Nanobody variants against an Acinetobacter HipA N-terminal subdomain 1 domain-containing protein

A tryptophan on a helix, next to a strand with free backbone hydrogen-bonding groups, marks this site on the HipA N-terminal subdomain 1 domain-containing protein of Acinetobacter. All structures and binding outcomes here are computer predictions, not measurements.

Target sequence: MSEQKYHWYLIGYTFNDKSNNGNTRNFSIQLPLETFLPPVSKSKLNELSIIGAEWIQKNDPATQPENLFAISICYLGEMTQSQFNA

Starting nanobody: EVQLLESGGGEVQPGGSLRLSCAASGFTFSDYTMSWYRQAPGKQREWVSTILSGGLIYYAESVKGRFTISRDNAKNTLYLQMSSLRAEDTAVYYCARKGYRGNGNTFRVHIVWGQGTLVTVKP

Structure prediction before any mutation:
Amino acid sequence: MSEQKYHWYLIGYTFNDKSNNGNTRNFSIQLPLETFLPPVSKSKLNELSIIGAEWIQKNDPATQPENLFAISICYLGEMTQSQFNA
Amino acid sequence: EVQLLESGGGEVQPGGSLRLSCAASGFTFSDYTMSWYRQAPGKQREWVSTILSGGLIYYAESVKGRFTISRDNAKNTLYLQMSSLRAEDTAVYYCARKGYRGNGNTFRVHIVWGQGTLVTVKP
């Protein structure tokens, strides 16, 4: 049997937290994608920023992020969810 | 069943305007981020604009200032107002619902696509 493989990325983000005096905060996500992400155009960077904003909205809805952008994109490899969790 | 149905495409002269609509059904529309994408003949599908469930709006640089995304949650409808249209805007335009699922720090993106509506900007 075969399990879906993804290209896994660790994406680092920074933002200013308007709900906390504009303090700078950072976070990262593990992002499985069906396709290889590079080349990373400005349009792709904007899409990554939107993903970061959605993550905050779902996981920390009291946070009011400003100036949110991806500061790092780390390729982890092509693997299944099971391989990633191993 | 989730359905996205685009309309409003057609032929237009350069500099003209069109308004695209996407009628959504089968889900709680107000809970989802919605996007427009487009695909020109022979090219990869490209992102155009996104509106988050909370109302934040993003545009691709190539359309900023010319296109306006909006949503009407009461009518379950996403809109794209296009103005100052150029030949390069000729494409099939797709409505997309973006779903996000996470467990811990893993954040998975799932996209549901509409069938598309053709916009042709004539020379």

Numbering is sequential along each chain. The starting binder's framework and first two binding loops, CDR1 and CDR2, meet the target helix from Asn46 to Gln57. Its third loop, CDR3, spans the helix and the strand around target Gln30. Each step mutates the parent, the best design so far.

Step 1. With methionine in place of Gly54 in CDR2, predicted binding is, in a word, worse. The glycine only grazes target Gln57, and the variant has no reliable pose, so the contacts do not explain the loss. Gly54 stays.

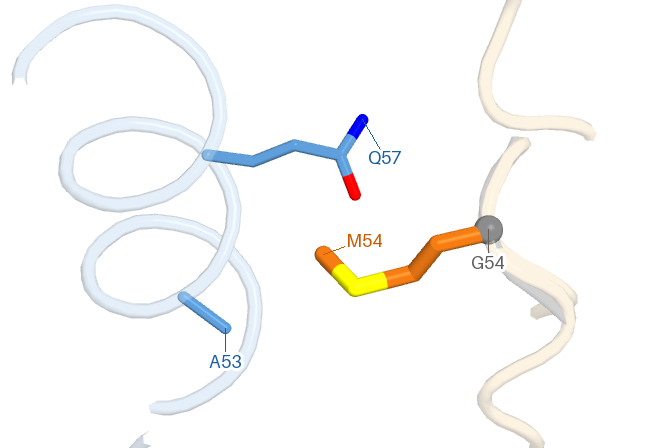
Methionine (orange) in place of Gly54 (gray), laid onto the parent's pose, with target Ala53 and Gln57 in blue. Each close-up shows one of several predicted models, with close polar atoms joined by dashes; some don't hold up in repeat predictions, and the text doesn't count them.

Step 2. For arginine in place of Phe107 in CDR3, predicted binding is far lower. The phenylalanine lies against target Ile29, Ile51, Glu54, Trp55 and Lys58, and its backbone pairs with that of Gln30. The variant cannot be placed with confidence, perhaps because a charge suits this largely nonpolar spot poorly. The parent is unchanged.

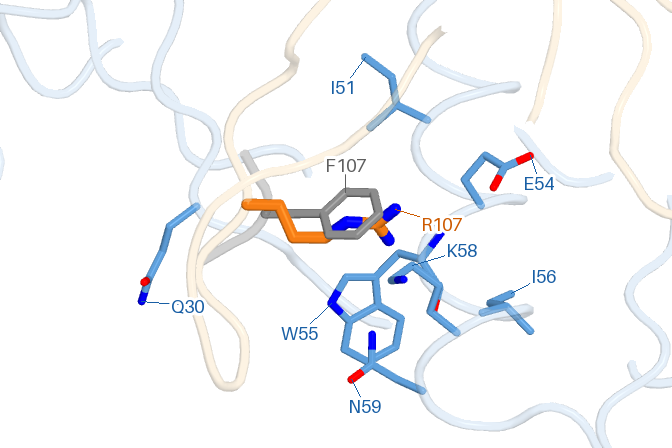
Arginine in place of Phe107, laid onto the parent's pose, near target Gln30, Ile51, Glu54, Trp55 and Lys58.

Step 3. With valine in place of Phe107, modelled binding surpasses the parent's. Valine keeps target Ile29, Trp55 and the backbone bond to Gln30 but gives up Ile51, Glu54 and Lys58, while binder Tyr100 gains contact with target Ile51. The smaller side chain may let the loop settle better, and valine is well suited to strand geometry. Val107 is carried forward.

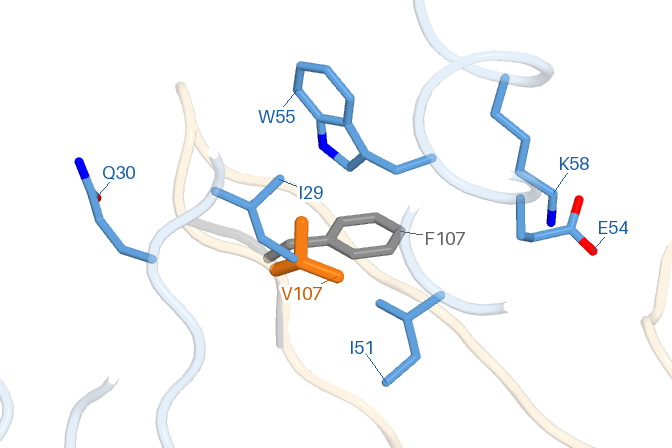
Valine in place of Phe107, with target Ile29, Gln30, Ile51 and Trp55.

Step 4. Leucine in place of Tyr100 in CDR3 greatly raises predicted affinity. Both residues touch target Ile51 and Glu54, but leucine also reaches Trp55, suggesting that a branched aliphatic group fits this helix face better than a flat ring. Elsewhere, binder Thr33 comes to rest against target Glu54, and binder Lys98 loses a salt bridge to target Glu47. Leu100 joins the parent.

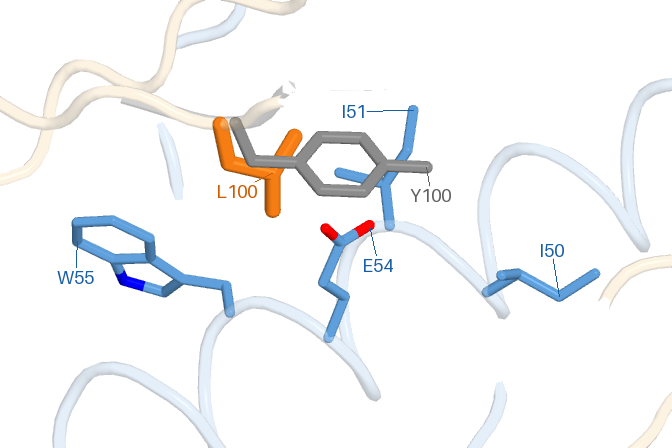
Leucine in place of Tyr100, with target Ile50, Ile51, Glu54 and Trp55.

Step 5. For histidine in place of Leu100, the computed verdict is far worse. Histidine holds target Ile51 and Glu54 but loses Trp55. New contacts from binder Asn105 to target Trp55 and from binder Thr106 to target Gln30 do not compensate. A polar ring seems a poor match for this patch, and leucine remains.

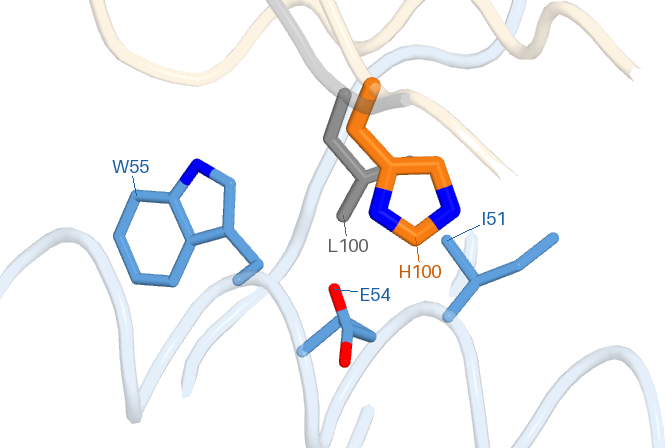
Histidine in place of Leu100, with target Ile51, Glu54 and Trp55.

Step 6. For proline in place of Leu100 and isoleucine in place of Arg108, both in CDR3, expected binding is far lower. Along with leucine's helix contacts, the pair puts at risk arginine's packing against target Tyr6 and Pro32 and its hydrogen bond to Gln81. No dependable pose emerges, and this step cannot separate the two effects. Neither mutation is kept.

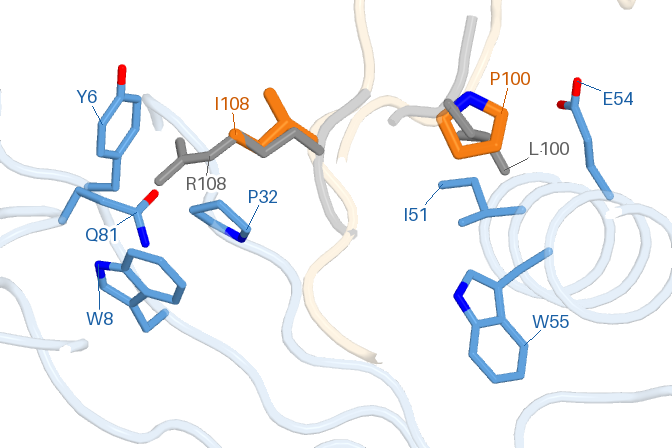
Proline in place of Leu100 and isoleucine in place of Arg108, with target Tyr6, Pro32, Ile51, Trp55 and Gln81.

Step 7. With leucine in place of Asn105 in CDR3, modelled binding trails far behind the parent's. The asparagine pairs backbone to backbone with target Gln30, whereas the variant's placement is uncertain. Leucine could in principle make the same bond, so asparagine may matter for the loop's shape. Asn105 is retained.

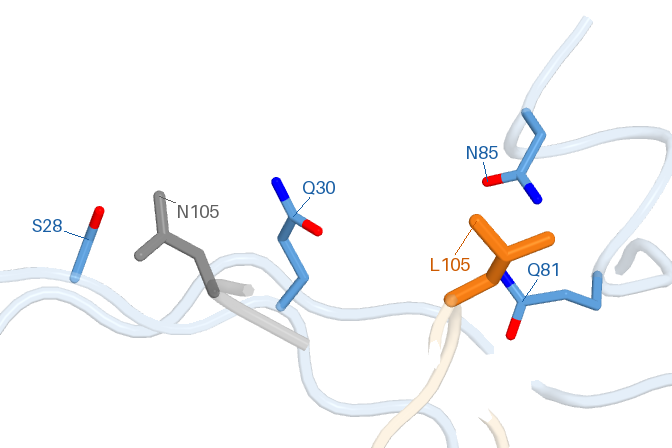
Leucine in place of Asn105, laid onto the parent's pose, near target Ser28, Gln30, Gln81 and Asn85.

Step 8. Methionine in place of Tyr58 in CDR2 sharply lowers predicted affinity. Either side chain rests on target Ile50, and binder Thr106 even adds a backbone hydrogen bond to target Gln30, so the contacts leave the drop unexplained. The parent keeps its tyrosine.

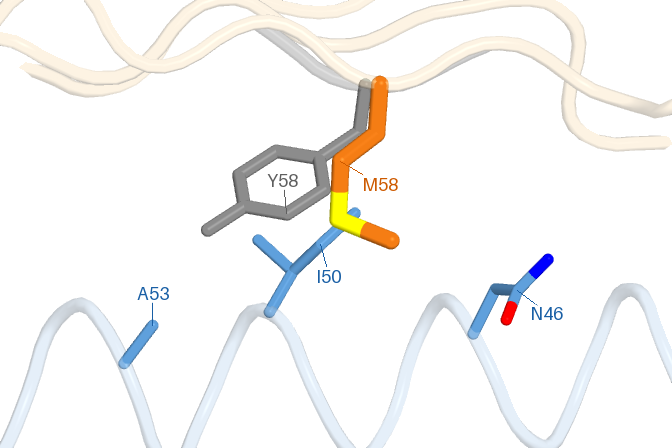
Methionine in place of Tyr58, with target Asn46, Ile50 and Ala53.

Step 9. For glycine in place of Val109 in CDR3, the prediction is, in short, far worse. Valine leans on target Ile51, and the variant finds no trustworthy pose. Removing the side chain probably both uncovers that hydrophobic residue and loosens the loop. Val109 stays.

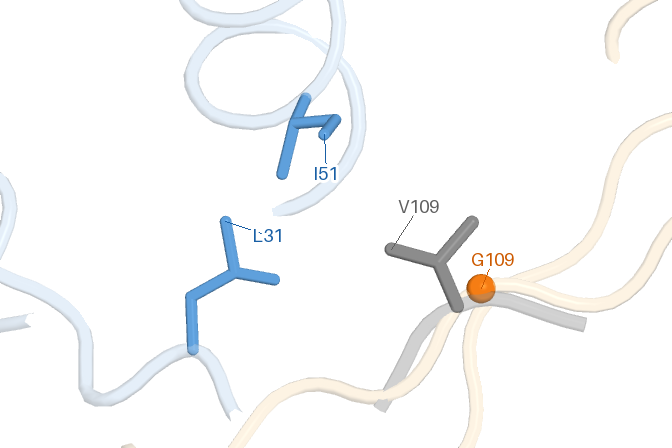
Glycine in place of Val109, with target Leu31 and Ile51.

Step 10. For phenylalanine in place of Leu100 and methionine in place of Arg108, computed binding is lower. Phenylalanine touches target Ile51 and Glu54 but, like the other rings tried here, misses Trp55. Methionine preserves contact with target Tyr6 and Pro32 but lacks the bond to Gln81. Either loss could outweigh the backbone bond that binder Thr106 gains to target Gln30. Both mutations are dropped.

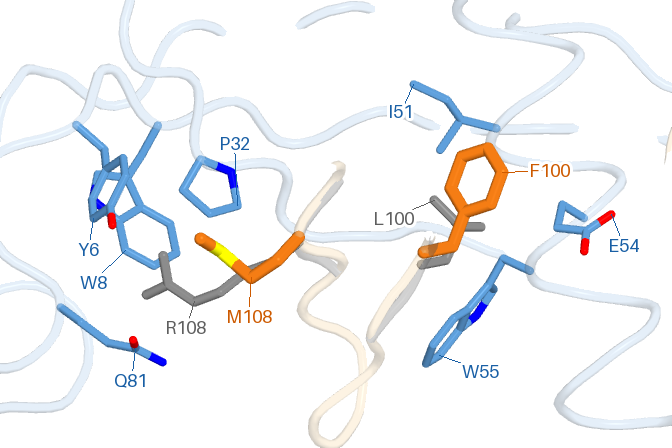
Phenylalanine in place of Leu100 and methionine in place of Arg108, with target Tyr6, Pro32, Ile51, Trp55 and Gln81.

Step 11. With phenylalanine back in place of Val107, predicted binding falls far short of the parent's. Valine touches target Ile29 and Trp55 and pairs with Gln30, while the reverted design has no clear pose. This agrees with step 3 and suggests that the ring is too bulky alongside binder Leu100 as well. Valine remains.

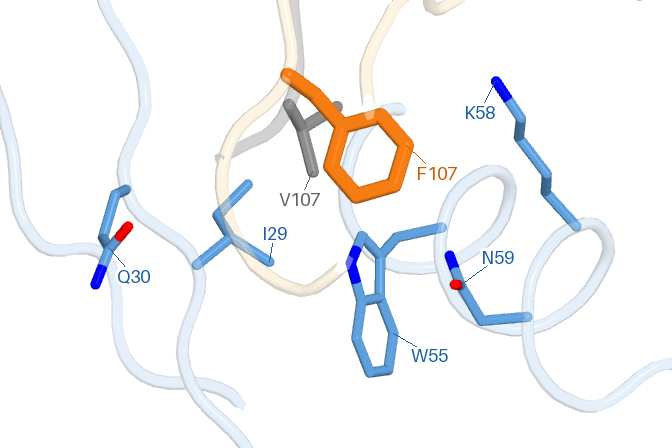
Phenylalanine in place of Val107, with target Ile29, Gln30, Trp55 and Lys58.

Step 12. Methionine in place of Thr50 in CDR2, together with isoleucine in place of Val107, greatly lowers expected affinity. In the parent, the threonine meets target Ile50 and the valine meets target Ile29 and Trp55. The variant cannot be positioned reliably. Both replacements are larger, so crowding is plausible, but neither can be singled out. The parent stands.

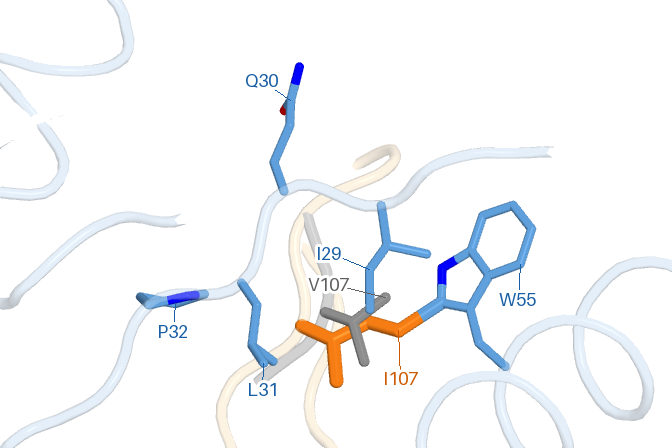
Isoleucine in place of Val107, with target Ile29, Gln30, Pro32 and Trp55.

Step 13. For leucine in place of Arg108, the one-word prediction is worse. Leucine still touches target Pro32 but loses Tyr6 and the hydrogen bond to Gln81. Arginine's length and polar tip appear to let it serve all three, and it is retained.

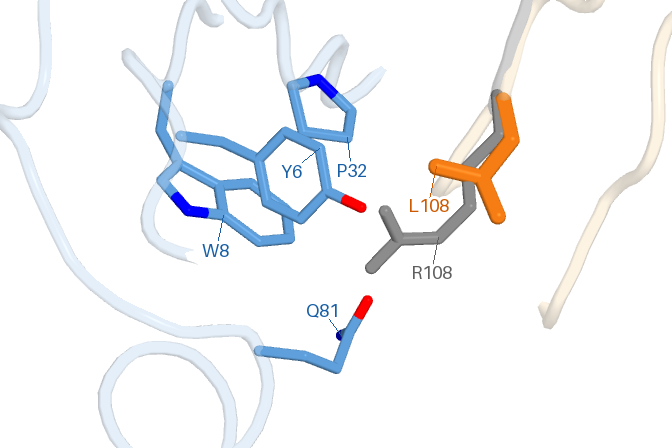
Leucine in place of Arg108, with target Tyr6, Trp8, Pro32 and Gln81.

Step 14. For lysine in place of Gly54 in CDR2 and leucine in place of Lys98 in CDR3, modelled binding is higher. Where glycine has no stable contact, Lys54 lies along target Gln57 and hydrogen bonds to the backbone of target Pro61, a bond that the methionine side chain of step 1 cannot donate. Binder Lys98 only skims target Glu47, Ile50, Ile51 and Glu54, and its replacement merely brushes Ile50. Binder Glu61 gains a salt bridge to target Lys42, while binder Thr33 loses its packing against target Glu54. Either mutation may account for the gain, and both are carried forward.

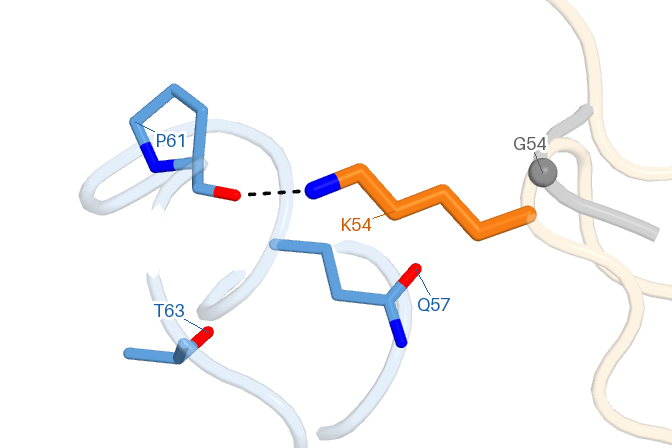
Lysine in place of Gly54, with target Gln57, Pro61 and Thr63.

Step 15. With glutamine in place of Thr106 in CDR3, predicted binding resembles the parent's. Threonine touches target Trp8 and Pro32 and hydrogen bonds to Gln30, whereas glutamine touches Trp8 and Gln30 and bonds to Gln81. The salt bridge from binder Glu61 to target Lys42 is lost. The exchanges seem to balance, and Thr106 stays.

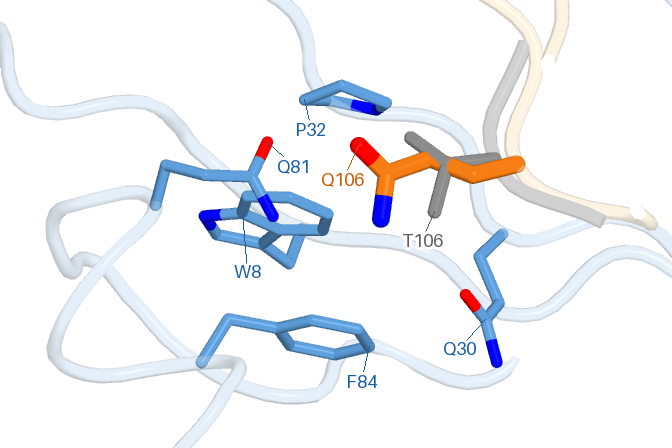
Glutamine in place of Thr106, with target Trp8, Gln30, Pro32 and Gln81.

Step 16. Proline in place of Leu100, on its own, steeply lowers computed affinity. Proline keeps only target Glu54, losing Ile51, Trp55 and a backbone hydrogen bond to Lys58. Binder Arg108 also stops packing against target Tyr6, which suggests a distorted loop. New hydrogen bonds from binder Asp31 and Ser53 to target Lys58 and Glu54, respectively, do not offset this. Leucine is kept.

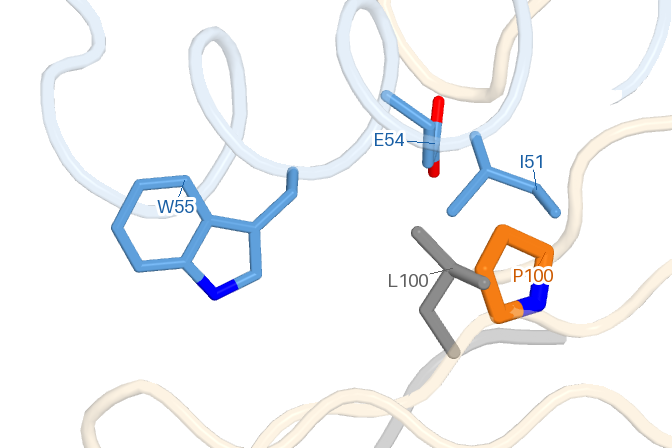
Proline in place of Leu100, with target Ile51, Glu54 and Trp55.

The best design is that of step 14, carrying Lys54, Leu98, Leu100 and Val107. It is predicted to bind far better than the start, and its interface is modelled with confidence.

Final nanobody: EVQLLESGGGEVQPGGSLRLSCAASGFTFSDYTMSWYRQAPGKQREWVSTILSKGLIYYAESVKGRFTISRDNAKNTLYLQMSSLRAEDTAVYYCARLGLRGNGNTVRVHIVWGQGTLVTVKP

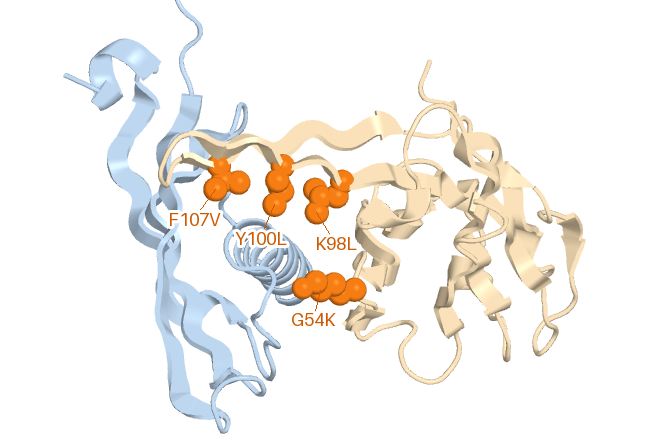
The whole final complex, with the target in pale blue, the binder in pale orange and the side chains that differ from the start as orange spheres.

Against this target, the predictions favor compact aliphatic side chains in CDR3, with Leu100, Val107 and Val109 covering target Ile29, Ile51 and Trp55. They also favor Asn105, which with Val107 pairs with the backbone of target Gln30, and a long, polar-tipped Arg108 reaching target Tyr6, Pro32 and Gln81. Binder position 106 accepts threonine or glutamine. In CDR2, Tyr58 is preferred over methionine against target Ile50, and a hydrogen-bonding Lys54 is favored in combination with Leu98. Binder Thr33, Tyr37, Trp47, Leu52 and Glu61 also contact the helix but are untested.

The predictions disfavor aromatic rings or proline at binder position 100, arginine or phenylalanine at 107, leucine at 105 or 108, glycine at 109, methionine at 54, and enlarging positions 50 and 107 together.